# Fitting a Minibinder to a Phage Tail Protein

How do you hold on to a surface made largely of polar and charged side chains? Water already serves those groups well, so a binder must replace the hydrogen bonds it displaces while covering whatever nonpolar surface lies between them. That is the problem on this mostly helical face of a phage tail protein.

Our target: MDISGIDPHTSTLHLKLPGSSEKIGLALELQSLTSDACQKVVEENQAAYAEAREKHGEIPKETYEEGGLKLYAATIVGWTWEKDASWGGEQLKFTKANVMKVLSKDFILRQVTEAANEQKRFFAKYAKGS

Our starting minibinder, 87 residues long: QSKELKKLFSEIYKEMKEMLKEYFKENGLDEDLLEQFEDILEQIKSGSIDGFYNAIGQIRVLAKKNKLDKLFELFEYKFDYLEYISQ

In silico complex, binder last:
Amino acid sequence: MDISGIDPHTSTLHLKLPGSSEKIGLALELQSLTSDACQKVVEENQAAYAEAREKHGEIPKETYEEGGLKLYAATIVGWTWEKDASWGGEQLKFTKANVMKVLSKDFILRQVTEAANEQKRFFAKYAKGS
Amino acid sequence: QSKELKKLFSEIYKEMKEMLKEYFKENGLDEDLLEQFEDILEQIKSGSIDGFYNAIGQIRVLAKKNKLDKLFELFEYKFDYLEYISQ
């Protein structure tokens, strides 16, 4: 194995019903939290936190929530809808606005935050038996 | 129960904040960067699982960006504990 070529790759997350192994027909393609896109979001969040603290003496809960949502949205680089899956009768186009909409459901955000923090999934192709 | 979980999160947050300050002092690291880590870490005080994952994710990114991987390793056991008690 060439160690110099070991870098994080993308990973597929098949969304499931809460508390179940049953797939719901939306698969997200995730990139590592160490990606440049995620680093840029954290930099933007730090600027927003500093501005909020200067203006209000504290960082509002909503500011923290938006920062977190933006971070995990940045881990999503694509998605695939199964033929029978929809969002209000539509298979949503992959846009920033639609990603934010989908992530606003708590059970989806939970699965994304858990998956994004499982660092090993971004190296799985290097594991024996892959 | 929620009140008790918030208390445990607050206690761990306090320990992590002290560890963070000592680490920065011992390694002569920048105070502006310390404030960035402290702002992120404060999300843990809420006692919510969402605040926890927001904090972990941002700490991981910020630590990696600044080549402070050792700092994240020092926190890892406490992060695992917080995740466990929030389930």
């Amino acid at each position: 194995m060439d160690i110099s070529g070991i870098d994080p790759h993308t990973s597929t997350l098949h969304l499931k019903l809460p508390g179940s192994s049953e797939k719901i027909g939306l698969a997200l393609e995730l990139q590592s939290l160490t990606s440049d896109a995620c680093q840029k979001v954290v930099e933007e969040n730090q600027a927003a936190y500093a501005e909020a603290r200067e203006k209000h003496g504290e960082i509002p809960k909503e500011t923290y929530e938006e920062g977190g949502l933006k971070l995990y949205a940045a881990t999503i680089v694509g998605w695939t809808w199964e033929k029978d899956a929809s969002w209000g009768g539509e298979q949503l186009k992959f846009t920033k606005a639609n990603v934010m909409k989908v992530l606003s459901k708590d059970f989806i955000l939970r699965q994304v935050t858990e998956a994004a923090n499982e660092q090993k999934r971004f190296f799985a192709k290097y594991a024996k038996g892959s | 129960q929620s009140k008790e979980l918030k208390k445990l999160f607050s206690e761990i947050y306090k320990e992590m904040k002290e560890m963070l300050k000592e680490y920065f002092k011992e390694n002569g690291l920048d105070e502006d960067l310390l404030e960035q880590f402290e702002d992120i870490l404060e999300q843990i005080k809420s006692g919510s699982i969402d605040g926890f994952y927001n904090a972990i994710g941002q700490i991981r990114v910020l630590a990696k960006k600044n080549k402070l991987d050792k700092l994240f390793e020092l926190f890892e056991y406490k992060f695992d504990y917080l995740e466990y008690i929030s389930q």

Every structure and outcome here is computed, and none is measured. The binder meets the target with helices 2 and 3. Each variant is built on, and compared with, the best design so far, which I call the current lead.

## 1. D39E and E42I

We begin on binder helix 2, where Asp39 and Glu42 both form salt bridges with target Arg53. Adding D39E and E42I is predicted to make binding far weaker.

Glu39 keeps the aspartate's partners, while Ile42 loses the bridge and only grazes target Tyr64. The longer acid may fit awkwardly, or isoleucine may suit these polar surroundings poorly. We cannot separate the two.

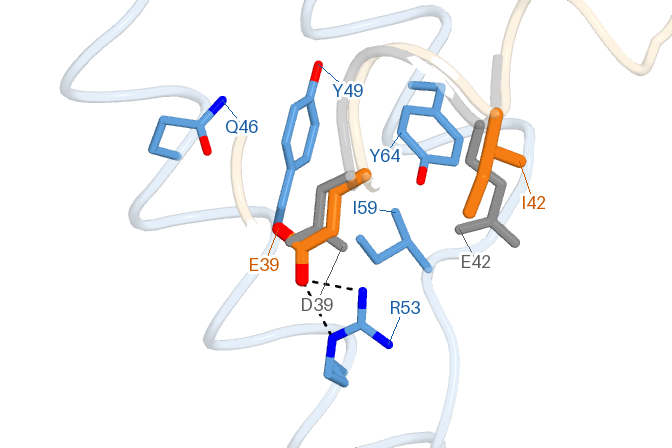
D39E and E42I near target Arg53, Ile59 and Tyr64, with old side chains gray, new ones orange and target residues blue. Each close-up shows one of several predicted models, with close polar atoms joined by dashes; the text goes by what most predictions agree on, which may be fewer bonds.

## 2. E42D and R60H

This variant shortens Glu42, the partner of target Arg53, and replaces helix 3's Arg60, which lies against target Leu33 and Gln119. Here's what the pair does: it lowers predicted affinity.

Asp42 scarcely reaches Arg53. His60 hydrogen-bonds to Gln119 and trades Leu33 for target Thr34. Lost reach at either position could be responsible.

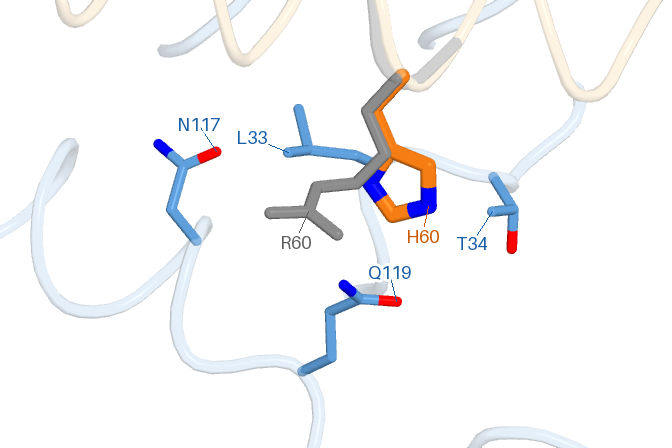
R60H beside target Leu33, Thr34, Asn117 and Gln119.

## 3. Q58N and K65S

On helix 3, Gln58 hydrogen-bonds to target Tyr49, and Lys65 pairs with target Glu43. With Q58N and K65S, the prediction is that the binder may well bind far less avidly.

No reliable bound arrangement emerges, so I have no new contacts to describe. Perhaps the shorter side chains cannot span the gap to their partners.

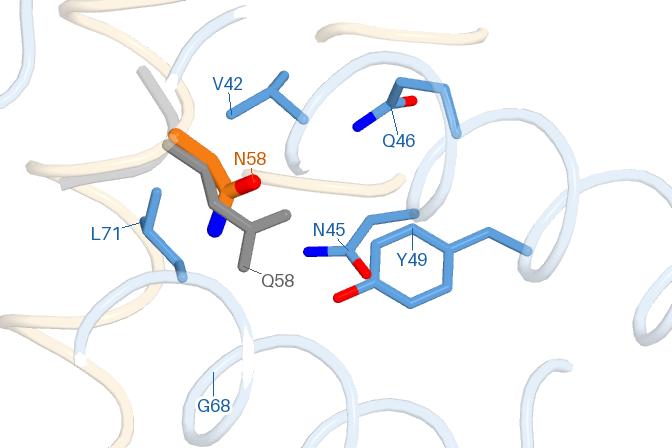
Q58N with target Val42, Asn45, Tyr49 and Leu71.

## 4. Y53F and V61A

Binder Tyr53 rests on target Thr113 and Glu114, and binder Val61 sits among target Leu33, Gln39 and Val42. With Y53F and V61A, the modelled binder grips worse.

Phe53 keeps the tyrosine's contacts and adds target Asn117. Ala61 touches target Cys38 and Val42 but leaves Leu33 and Gln39. That thinner packing makes alanine the likelier culprit, though it is not tested alone.

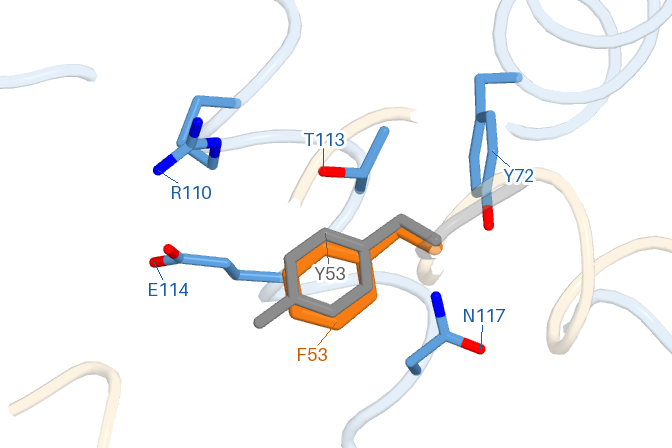
Y53F near target Tyr72, Thr113, Glu114 and Asn117.

## 5. E35Q and Q58H

Glu35, on helix 2, has no lasting partner, while Gln58 has its hydrogen bond to target Tyr49. Adding E35Q and Q58H should, by prediction, make binding tighter. This variant becomes the current lead.

Gln35 leans on target Arg53. His58 lies against target Val42 and Leu71 and hydrogen-bonds to Asn45. A flat ring with polar edges plausibly suits that mixed patch, although either replacement could contribute.

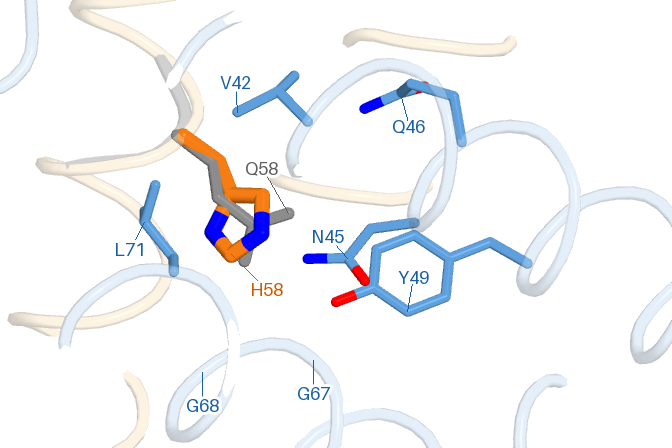
Q58H among target Val42, Asn45, Tyr49 and Leu71.

## 6. S46Y and G51L

Neither Ser46 on helix 2 nor Gly51 on helix 3 touches the target consistently. Here's what S46Y and G51L do: they raise predicted affinity, and both join the current lead.

Both new side chains meet target Lys61 and Tyr64. Tyr46 also hydrogen-bonds to the backbone of target Ile59, and Leu51 reaches target Glu65. Nearby, binder Asn54 gains a hydrogen bond to Tyr64's backbone, while Gln35 slips from Arg53. The added bulk probably buries surface that the small residues leave open.

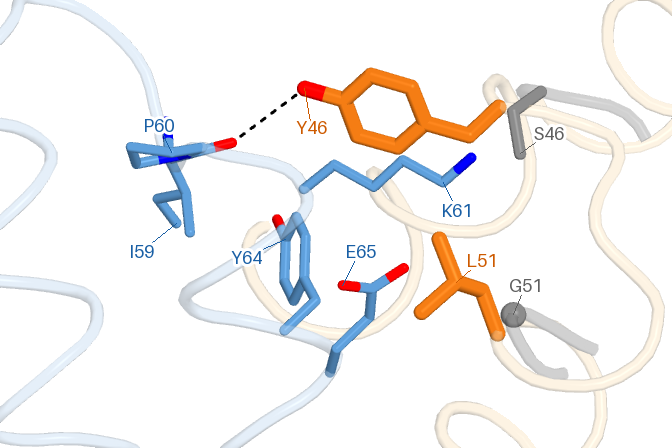
S46Y and G51L beside target Ile59, Lys61, Tyr64 and Glu65.

## 7. Q35W and Q36H

On helix 2, Gln35 now just brushes target Arg53, and Gln36 contacts target Gln46. With Q35W and Q36H, the binder is expected to bind much as before, so the current lead stands.

Trp35 finds no steady partner, and His36 hydrogen-bonds to the same Gln46. A large ring apparently adds little without a surface to cover.

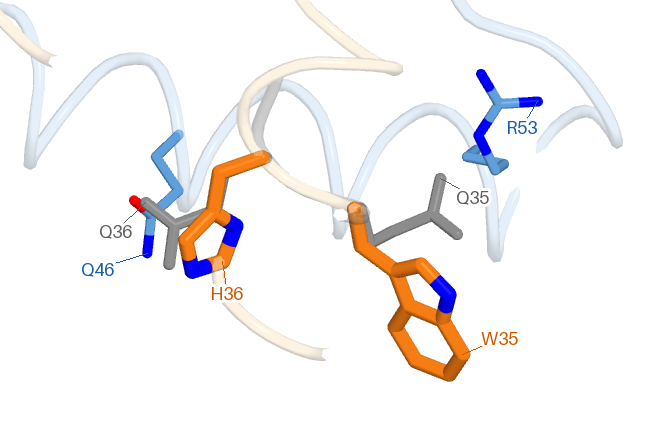
Q35W and Q36H with target Gln46 and Arg53.

## 8. S10K and G57A

Ser10, on helix 1, makes no regular target contact. Gly57, on helix 3, skims target Leu33, Leu71, Tyr72 and Asn117. With S10K and G57A, the computed grip is about the same, and neither is kept.

Lys10 stays unengaged, while Ala57's methyl meets Leu33 and Tyr72. Binder Ile49 and Tyr53 lose contact with target Arg110, which may offset that gain.

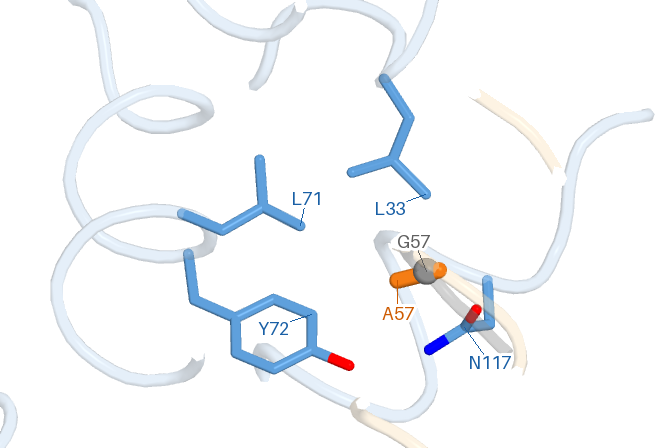
G57A facing target Leu33, Leu71, Tyr72 and Asn117.

## 9. E42D and I49V

Binder Glu42 bridges to target Arg53, and Ile49, on helix 3, rests against target Arg110. Adding E42D and I49V should leave predicted binding about the same, and we keep the current lead.

Val49 still reaches Arg110, but Asp42 loses the salt bridge. So that bridge seems dispensable, at least in this background.

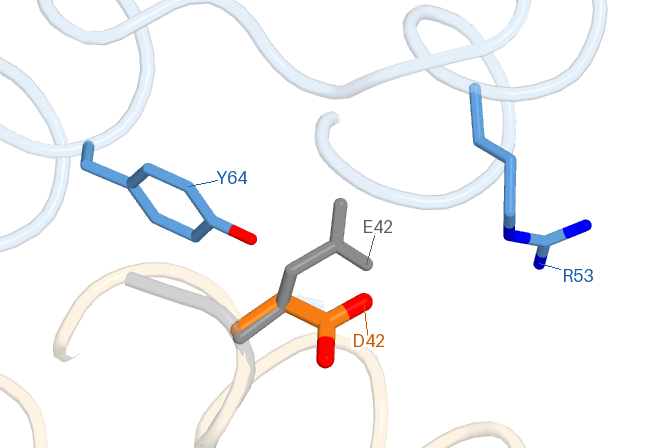
E42D near target Arg53 and Tyr64.

## 10. I40Q and Y46F

On helix 2, Ile40 touches target Gln46, and Tyr46 hydrogen-bonds to the backbone of target Ile59. Here's what I40Q and Y46F do: they leave predicted affinity essentially unchanged. Neither goes forward.

Gln40 hydrogen-bonds to target Gln46 and touches Tyr49. Phe46 gives up the hydrogen bond but still covers target Lys61 and Tyr64. The ring may matter more than the hydroxyl, unless Gln40 is compensating.

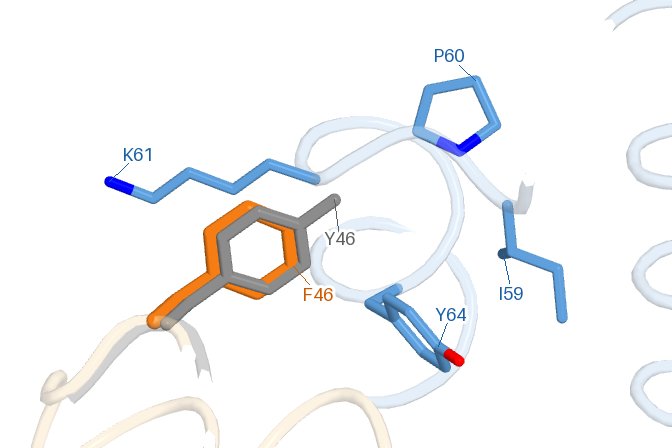
Y46F alongside target Ile59, Pro60, Lys61 and Tyr64.

## 11. E42D and Q43F

We shorten Glu42 again and replace its neighbor Gln43, which lies against target Tyr64. With E42D and Q43F, the modelled binder may well bind less avidly.

Asp42 again loses target Arg53, while Phe43 touches target Tyr49 as well as Tyr64. Since variant 9 tolerates E42D, suspicion falls on phenylalanine, though its contacts do not explain the loss.

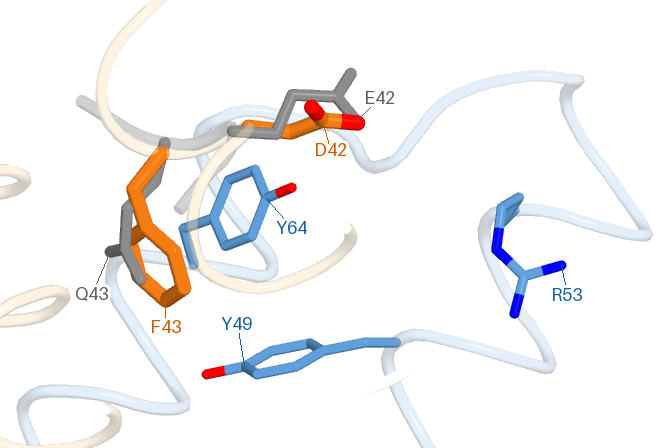
Q43F and E42D with target Tyr49, Arg53 and Tyr64.

## 12. Q36L and D50L

Binder Gln36 contacts target Gln46. Asp50, on helix 3, pairs with target Arg110 but sits close to the target's negative Asp106. With Q36L and D50L, the binder is predicted to grip about the same, and the current lead stays.

Leu36 still touches Gln46, and Leu50 lies across target Asp106, Leu109 and Arg110. New packing and relief from repulsion may balance the lost salt bridge.

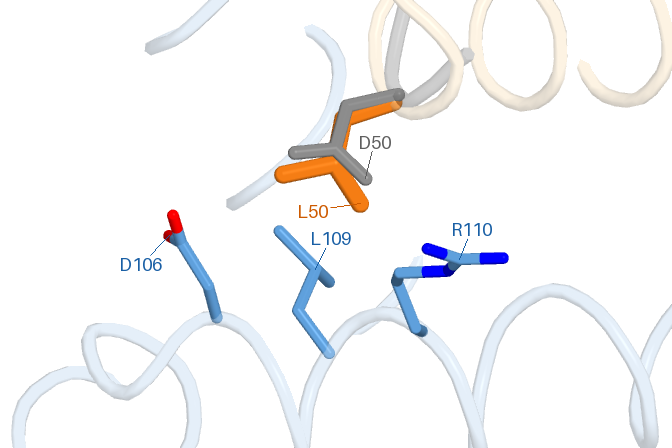
D50L beside target Asp106, Leu109 and Arg110.

## 13. L51F and Y53L

Binder Leu51 covers target Lys61, Tyr64 and Glu65, while binder Tyr53 spans target Arg110, Thr113 and Glu114. Adding L51F and Y53L is expected to make little difference to binding, so neither is retained.

Phe51 keeps the leucine's partners. Leu53 lets go of Arg110 and Glu114 but preserves a backbone hydrogen bond with target Tyr72. Both positions seem to accept different bulky side chains, though opposing effects could cancel.

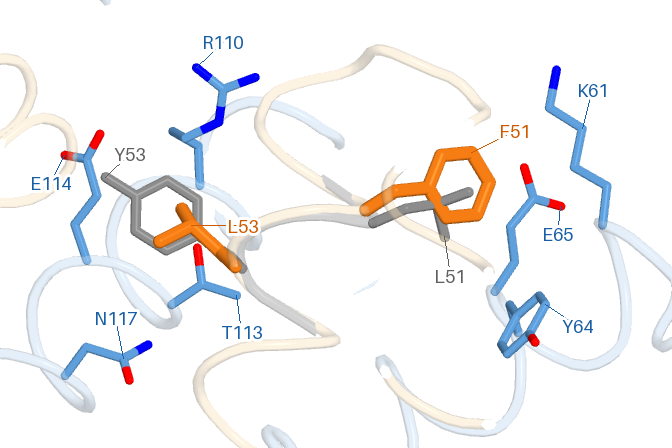
L51F and Y53L with target Lys61, Tyr64, Glu65, Arg110, Thr113 and Glu114.

## 14. D39N and V61K

Binder Asp39 pairs with target Arg53, and Val61 nestles among target Leu33, Cys38, Gln39 and Val42. Here's what D39N and V61K do: they lower predicted affinity sharply.

Asn39 holds Arg53 by a hydrogen bond instead of a salt bridge. Lys61 reaches the backbone of target Thr34 and Ser35 but abandons Leu33 and Cys38, and binder Arg60 loses Leu33 too. Removing a paired charge and putting a charge into a largely nonpolar spot could each be costly.

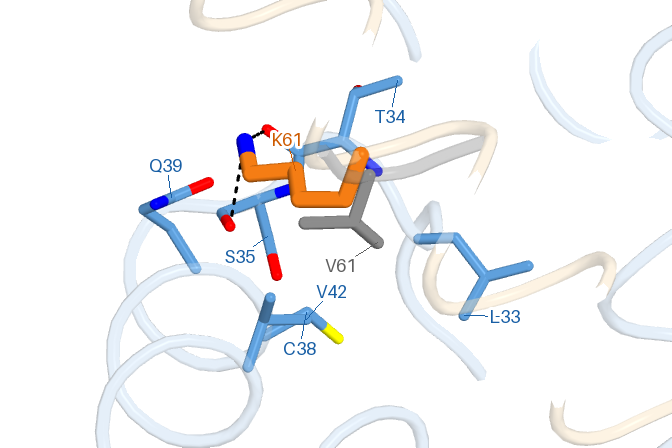
V61K among target Leu33, Thr34, Ser35, Cys38, Gln39 and Val42.

## 15. Q36N and I49K

Binder Gln36 meets target Gln46, and Ile49 meets target Arg110. With Q36N and I49K, the modelled binder may well bind just as before. The current lead remains.

Both contacts survive, although Lys49 brings a positive charge near Arg110. Presumably its flexible chain can lie against the arginine while the charged tip stays hydrated.

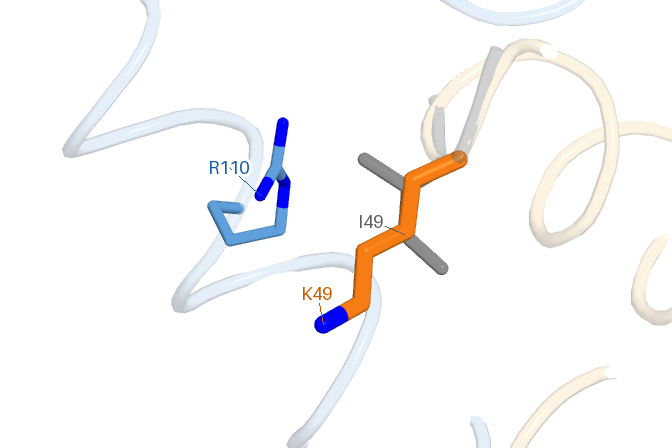
I49K next to target Arg110.

## 16. E42R and R60K

Binder Glu42 pairs with target Arg53. Arg60 contacts target Leu33 and Gln119 and, in the current lead, hydrogen-bonds to Asn117. With E42R and R60K, the predicted grip is about the same, and neither is adopted.

Both new side chains make only glancing contact. The contacts do not explain why that costs so little, but neither original residue appears essential here.

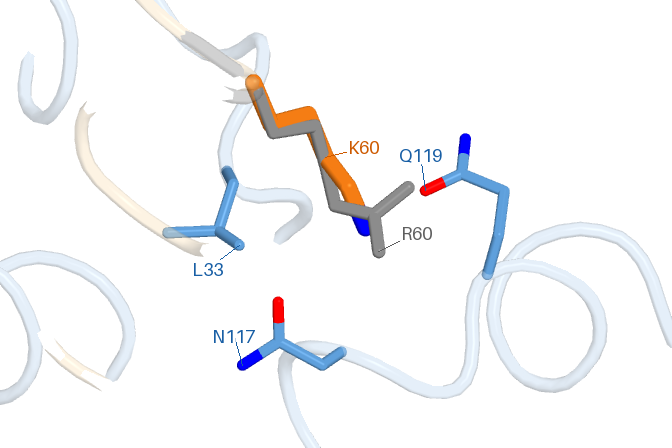
R60K near target Leu33, Asn117 and Gln119.

## 17. Q43M and H58Q

Binder Gln43 touches target Tyr64. His58 rests on target Val42 and Leu71 and hydrogen-bonds to Asn45 and Tyr49. Adding Q43M and H58Q is predicted to make binding weaker.

Met43 keeps Tyr64. Gln58 keeps the hydrogen bonds but loses Leu71. Together with variant 5, this suggests that the histidine ring's packing matters, although methionine may share the blame.

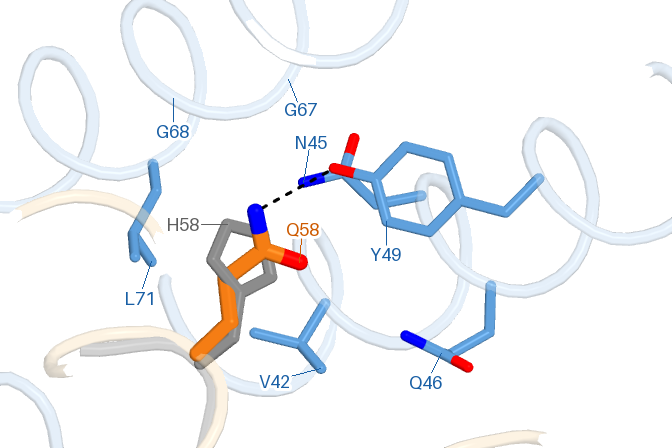
H58Q among target Val42, Asn45, Tyr49 and Leu71.

## What this target wants

The best design overall is variant 6, which carries E35Q, S46Y, G51L and Q58H. Its interface is confidently modelled, and it is predicted to bind better than the start.

Its sequence: QSKELKKLFSEIYKEMKEMLKEYFKENGLDEDLLQQFEDILEQIKYGSIDLFYNAIGHIRVLAKKNKLDKLFELFEYKFDYLEYISQ

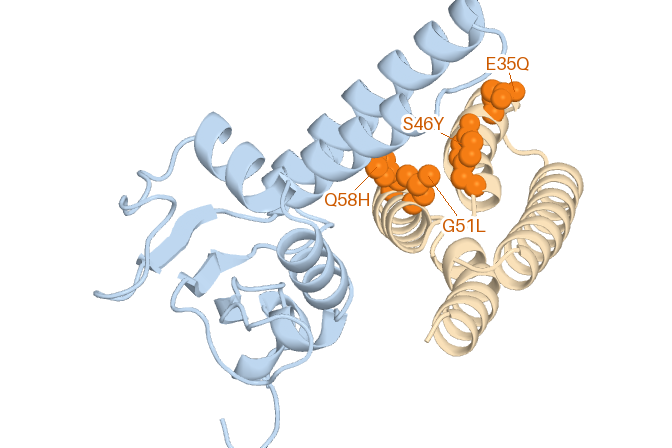
The whole final complex, with the target pale blue, the binder pale orange and side chains that differ from the start as orange spheres.

Because replacements come in pairs, advice about single positions is inference. The predictions favor bulky side chains at binder positions 46 and 51, covering target Lys61 and Tyr64. They favor histidine at 58, seemingly for its fit near target Val42, Asn45 and Leu71, since its hydrogen bond to Tyr49 often disappears without penalty. They also favor keeping valine at 61 against target Leu33 and Val42, aspartate at 39 opposite target Arg53, and glutamine at 43 beside target Tyr64.

Binder positions 35, 36, 49 and 50 look forgiving, as do 42 and 60 in the best design. The predictions argue against alanine or lysine at 61, lengthening or neutralizing Asp39, putting a large hydrophobic residue at 43, and shortening the polar side chains at 58 and 65 together.